How does a small protein hold on to a surface made largely of loops and crowded with acidic side chains? That is the problem posed by our site on a DUF3828 domain-containing protein. Its carboxylates are comfortable in water, and a binder has to accommodate them while reaching the aromatic and aliphatic groups in between.

Here is the target: MRLVPLAASLFLALTGLANAQAYDTPQDLLEAFYEPYVSGEFYEDESPFRSAALQALYDADADSTPAGEMGALSFDPYIDGQDYELTDFVIGEPQIDGDTAIVDVDFRNFGAARHLTYDLVFEDGGWRIDDVVSTNPENQYRLSEIFAGAASIAN

And here is our starting minibinder, 64 residues long: MSMFLKKKLHELLRELFGDDVVYVKELPSDDPNERIYLFFNEETGEEIIAALFEEDGKVKLEVL

Predicted complex (target, then binder):
């Protein structure tokens, strides 16, 4: 252990890994989720943004995927693409029904228009991403169905 | 390397080595079907060299 500005690693405890993701509104959730996409970065761990149901799909995919292999996802479903340079990012007006919401998100990625529809749920004190849908004629998908398709093949 | 692939490689190495692994840079490779990446474990101070390659139509990661 030759280097260790070890005291610096203690700042990780300030991120609030488990509970910092108490988003009061669908807009707050999606703004936070997309912040690194807009800045050209990525979160090391996106699991705090996911509903329990969505996280279970990610976990099942990981559990059925041999170590060192990719999983069911071959592209980034939250930008409908492989790489990103986002502009004109807009979160639409949420359609809230109790503990669920539907929200449209629009942006340009490398100048190409993208449109995604989110299923959100309120659980454990905050809004969470439950599913995402693309109606792009060139790439139609629902994230939960991508995982379901991979699970059926793995068996 | 696309940002999706960078995110995925980071996730795979965190699964294998824990949360203290960070990406550093890509390293040269003589094999056009292989990409080699340098990671660093901030907790142990050790370097991790990993290769990304295709086998049987699947993309795989191997720690060198």
């Amino acid at each position: 252990m030759r280097l260790v500005p070890l005291a610096a690693s203690l700042f990780l405890a300030l991120t609030g890994l488990a509970n910092a993701q108490a988003y009061d509104t669908p807009q707050d959730l999606l703004e936070a989720f997309y912040e690194p996409y807009v800045s050209g970065e990525f979160y090391e761990d996106e699991s705090p943004f996911r509903s329990a149901a969505l996280q279970a799909l990610y976990d099942a995919d990981a559990d059925s995927t041999p170590a060192g292999e990719m999983g069911a996802l071959s592209f980034d479903p939250y930008i409908d693409g492989q790489d990103y340079e986002l502009t004109d990012f807009v979160i639409g007006e949420p359609q809230i029904d109790g503990d669920t919401a539907i929200v449209d998100v629009d942006f340009r990625n490398f100048g190409a228009a993208r449109h995604l529809t989110y299923d959100l749920v309120f659980e454990d004190g905050g809004w969470r991403i439950d599913d995402v849908v693309s109606t792009n004629p060139e790439n139609q998908y629902r994230l939960s169905e991508i995982f379901a398709g991979a699970a059926s093949i793995a068996n | 390397m696309s940002m999706f692939l960078k995110k995925k490689l980071h996730e795979l190495l965190r699964e294998l080595f824990g949360d203290d692994v960070v990406y550093v840079k890509e390293l040269p490779s003589d094999d056009p079907n292989e990409r080699i990446y340098l990671f660093f474990n901030e907790e142990t101070g050790e370097e991790i060299i990993a290769a990304l390659f295709e086998e049987d139509g699947k993309v795989k990661l191997e720690v060198l």

Every structure and binding effect we discuss is computed, and none comes from an experiment. Each variant is made from, and compared with, the best design so far, which we call the parent.

## Variant 1: E15R

We begin in the binder's first helix, where E15 has no steady partner on the target. With arginine in its place, predicted binding is stronger. R15 rests against A62, in a target helix that also carries D59, D61 and D63, so reversing the charge probably suits this acidic neighborhood. We carry E15R forward.

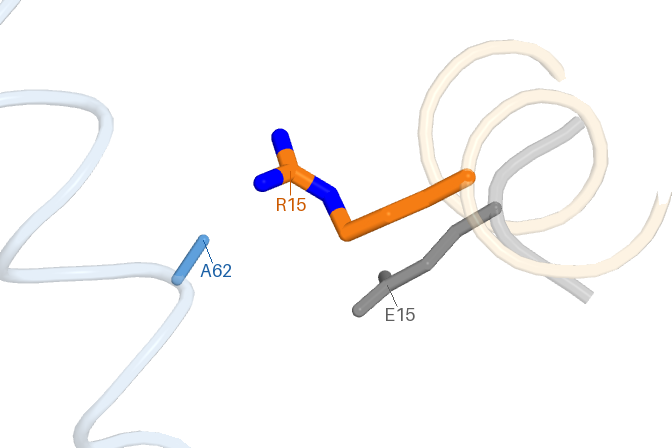
E15R beside target A62, with the old side chain in gray, the new one in orange and target residues in blue. Each close-up shows one of several predicted models, with close polar atoms joined by dashes; the discussion ignores those that don't recur across predictions.

## Variant 2: H10N

In the same helix, H10 lies against the target's F42 and E44. Changing it to asparagine leaves the ranking about where it was. N10 keeps F42 and lets go of E44, which suggests that this particular contact with E44 adds little. The parent stays.

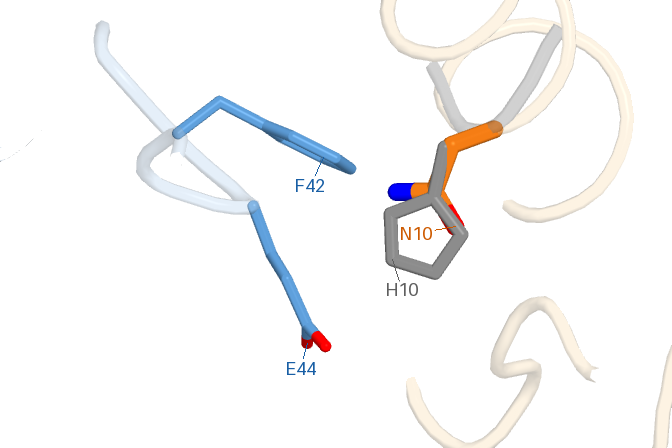
H10N with target residues F42 and E44.

## Variant 3: K60R

Over on the binder's fourth strand, K60 forms a salt bridge with target E69, and we swap it for arginine. Predicted binding is essentially unchanged. R60 loses the bridge and only grazes target G68. Perhaps the ion pair gains little over contact with water. We keep lysine.

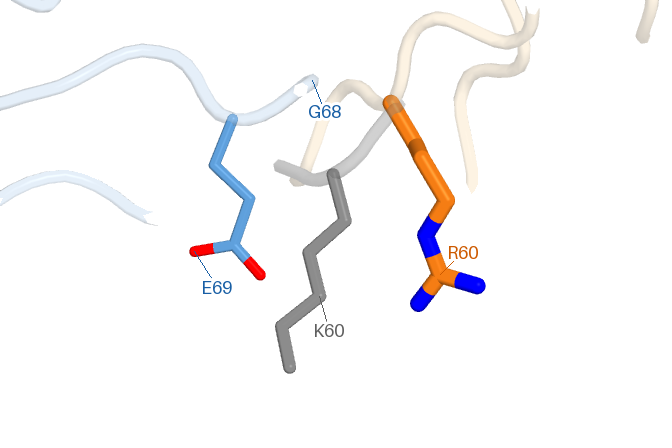
K60R near G68 and E69 of the target.

## Variant 4: K8Y

The helix residue K8 leans on target M70 and hydrogen-bonds to its backbone. What happens with tyrosine? The variant ranks level with the parent and is set aside. Y8 still meets M70 but bonds to the backbone of target G71, while other binder contacts come and go, possibly cancelling out.

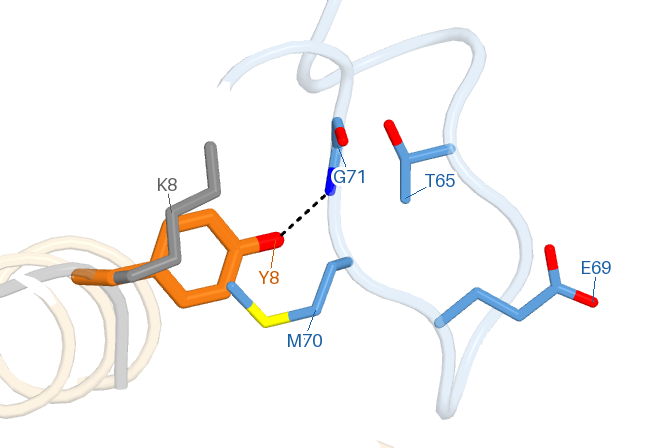
K8Y among target residues T65, E69, M70 and G71.

## Variant 5: L5Y

Now tyrosine replaces L5, which sits early in the helix and makes no consistent target contact. The modelled interface improves. Y5 reaches the target's M70 and S74 and hydrogen-bonds to the S74 backbone, so a long ring with a polar tip seems to fit here.

Elsewhere, binder S2 gains a hydrogen bond to Q82, R15 a salt bridge to D59, and L52 a contact with M70. L5Y joins the parent.

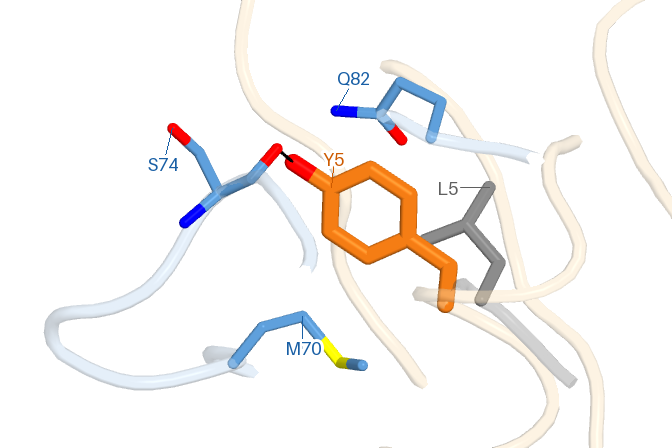
L5Y with target M70, S74 and Q82.

## Variant 6: R14Y

Further along the helix, R14 pairs with the target's E44 and D45 and hydrogen-bonds to the E44 backbone. Tyrosine here is predicted to diminish binding. Y14 finds no lasting partner, and binder Y5 loses its hold on M70 and S74. A neutral ring presumably cannot replace a positive charge beside two carboxylates, and R14 stays.

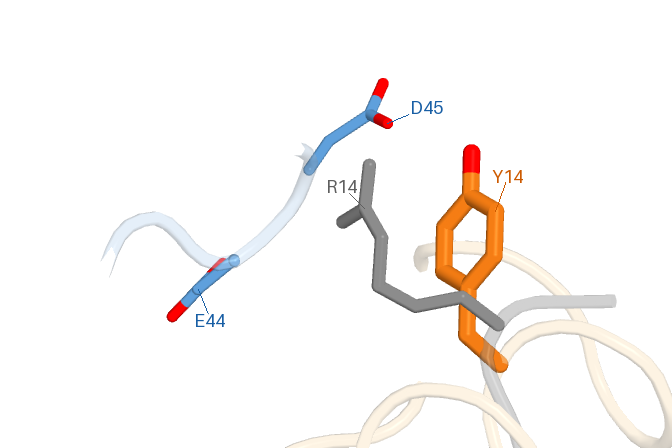
R14Y beside target E44 and D45.

## Variant 7: L12I

L12, also in the helix, touches target M70, and this mutation turns it into its isomer, isoleucine. The variant ranks better and becomes the parent. I12 touches the same methionine, so the contacts do not explain the gain, though moving the branch point may subtly alter the fit.

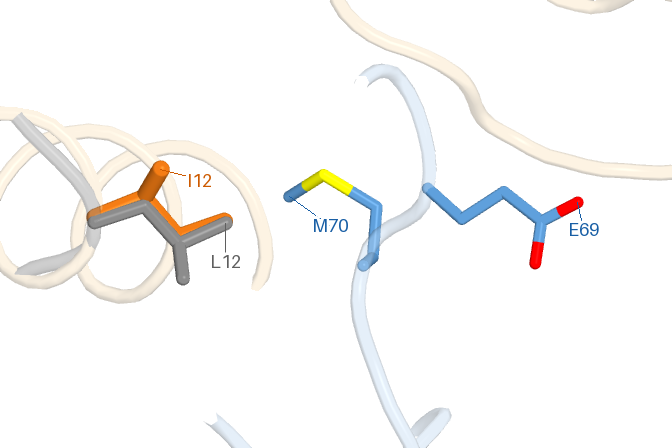
L12I with E69 and M70 of the target.

## Variant 8: F4V

Near the start of the helix, F4 nestles among target L73, S74, F75, D76 and Q82, with a backbone-to-backbone hydrogen bond to Q82. When valine takes over, predicted binding is far weaker. V4 preserves that bond and some packing, but no longer reaches L73 or S74. The likely lesson is that this spot needs the bulk of the ring, which we retain.

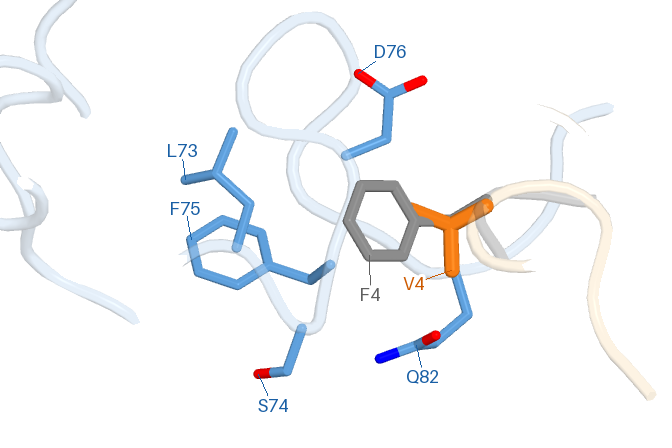
F4V amid target L73, S74, F75, D76 and Q82.

## Variant 9: K7Q

One helical turn on, K7 forms salt bridges with target E46 and D76, hydrogen-bonds to Y37 and lies against F42. With glutamine, the design is much less likely to bind, by the model. No reliable bound arrangement emerges, so we cannot describe new contacts. A shorter, neutral side chain probably leaves both carboxylates without their partner. K7 remains.

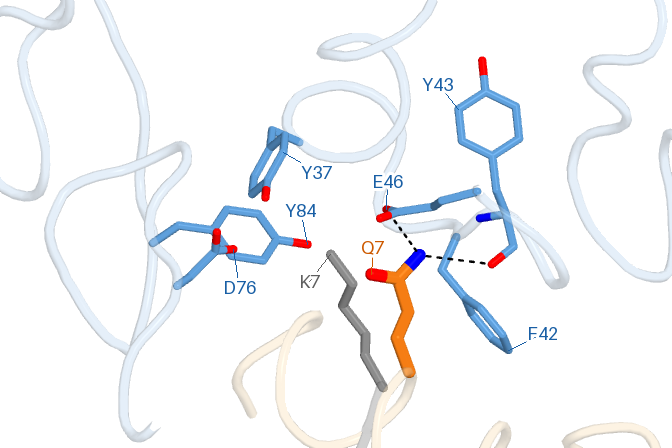
K7Q with target Y37, F42, Y43, E46, D76 and Y84.

## Variant 10: L52A

From the binder's third strand, L52 contacts target M70. Trimming it to alanine makes the modelled interface deteriorate sharply. A52 has no steady target contact, and binder Y5 loses both its packing and its hydrogen bond with S74. Leucine, which we keep, may support the helix as well as cradle the methionine.

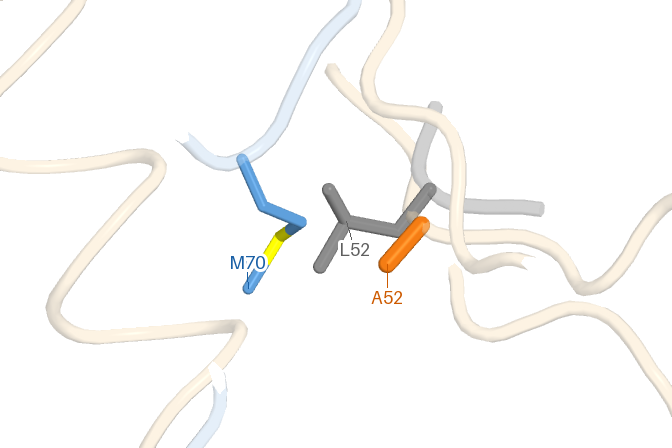
L52A beside target M70.

## Variant 11: Y5Q

We return to Y5, which lies against target M70 and S74 and bonds to the S74 backbone, and try glutamine. This variant ranks worse, so tyrosine stays. Q5 merely brushes M70 and Q82. Being able to form hydrogen bonds is apparently not enough without the ring's reach and surface.

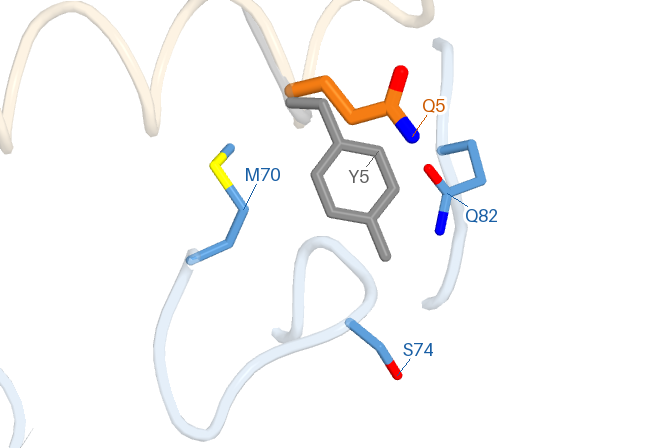
Y5Q near target M70, S74 and Q82.

## Variant 12: V21A

V21, on the binder's first strand, makes only glancing contact with target E44. Alanine here is predicted to diminish binding greatly and is not kept. A21 has no stable partner on the target, while binder Y5 loses packing with S74, and L61 with G68 and M70. So faint a direct contact hardly explains the drop; valine may instead help hold the binder's fold in shape.

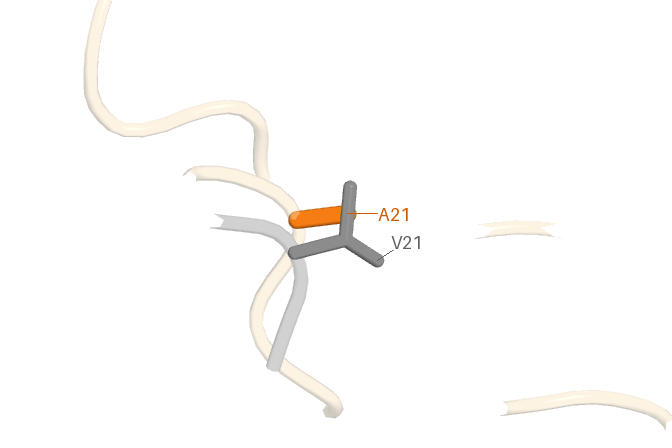
V21A, with no target residue close enough to be drawn.

## Variant 13: H10R

In the current parent, H10 rests on target E44, and this time it becomes arginine. Predicted binding is much weaker, even though R10 forms a salt bridge with E44 and touches F42. Meanwhile, binder R14 loses its bridge to D45, R15 its bridge to D63, and Y5 its hydrogen bond to S74. Since neutral asparagine is tolerated, the added length or charge may be unsettling these other pairings. Histidine stays.

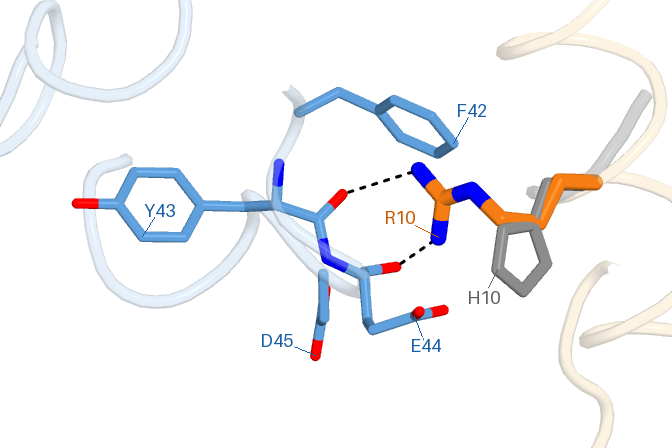
H10R with target F42, Y43, E44 and D45.

## Variant 14: L61E

On the fourth strand, L61 contacts target G68 and M70 and shares a backbone hydrogen bond with G68. Substituting glutamate makes little difference to the ranking. E61 keeps these contacts and adds a hydrogen bond to the G68 backbone. The main-chain pairing may matter more than the side chain here, and the parent is unchanged.

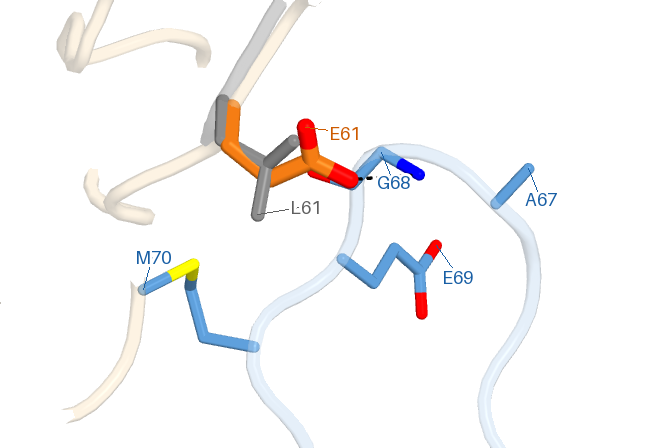
L61E alongside target A67, G68, E69 and M70.

## Variant 15: K6L

Back in the helix, K6 only skims target F42. Changing it to leucine is predicted to boost binding. L6 settles against F42, plausibly because a branched hydrocarbon covers an aromatic ring better than a flexible, charged chain does. Binder K7 also gains contact with Y43, and H10 takes over from R14 in bonding to the E44 backbone. We carry K6L forward.

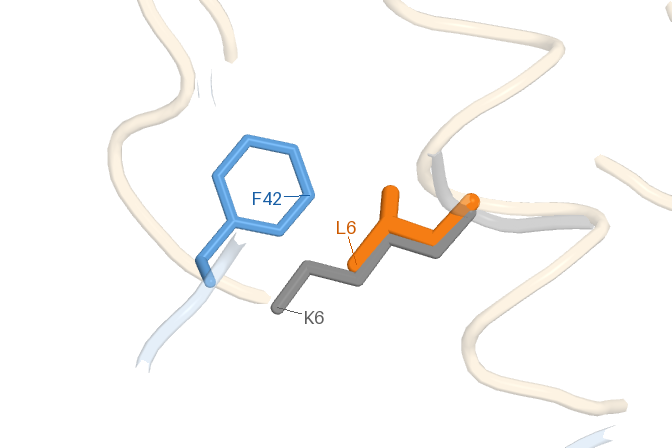
K6L beside target F42.

## Variant 16: Y5T

Threonine now replaces Y5, the binder's link to target M70 and S74, including the S74 backbone. The modelled interface deteriorates, and we keep tyrosine. T5 scarcely reaches M70 and Q82, and the bridge from binder R15 to D63 is among the losses elsewhere. Threonine has a hydroxyl too, but probably on too short a side chain.

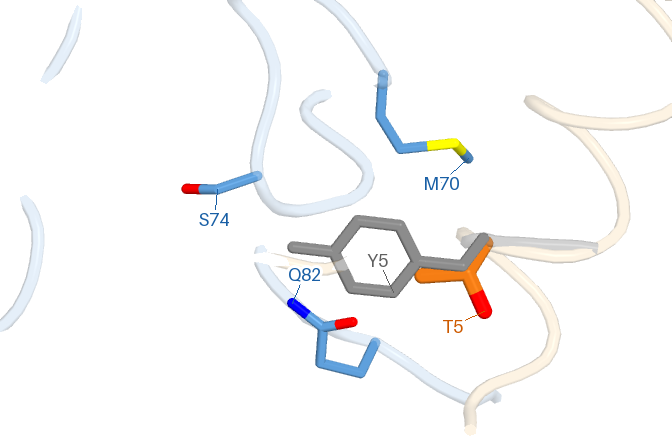
Y5T with M70, S74 and Q82 of the target.

## What this target asks of a binder

The best design combines L5Y+K6L+L12I+E15R. It ranks far better than the start, and its interface is predicted with confidence.

Its sequence is: MSMFYLKKLHEILRRLFGDDVVYVKELPSDDPNERIYLFFNEETGEEIIAALFEEDGKVKLEVL

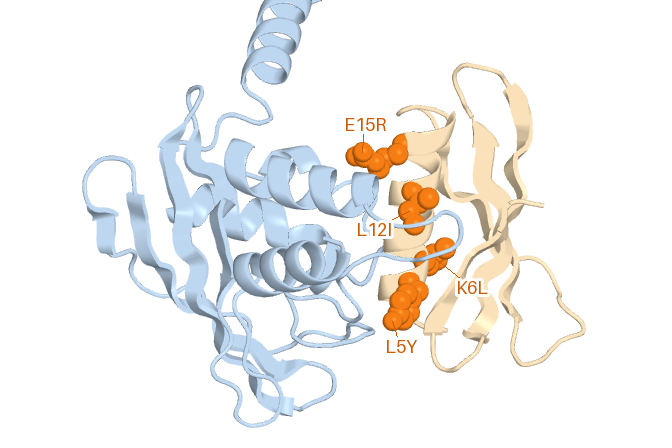
The whole final complex, with the target in pale blue, the binder in pale orange and side chains that differ from the start as orange spheres.

The predictions favor an interface carried mainly by the binder's first helix. They call for a large hydrophobic ring at position 4, against target residues L73 to D76, and a positive charge at position 7, paired with E46 and D76. At position 5, tyrosine reaches the target's S74 backbone and outranks leucine, glutamine and threonine.

Around these, the model prefers hydrophobic side chains on the binder: L6 against target F42, and I12 and L52 against M70. Valine at position 21 seems to help indirectly. Further along the helix, arginines suit the target's acids, with R14 meeting D45, and R15 meeting D59 and D63. Binder positions 8, 60 and 61 each tolerate the one substitution tried.

What should we avoid? By these predictions, we should not shrink the binder's F4, Y5, V21 or L52, or give up the charge on K7 or R14. Nor should we add positive charge wherever an acid is near: position 10 does better with histidine or asparagine, even though arginine makes a salt bridge there.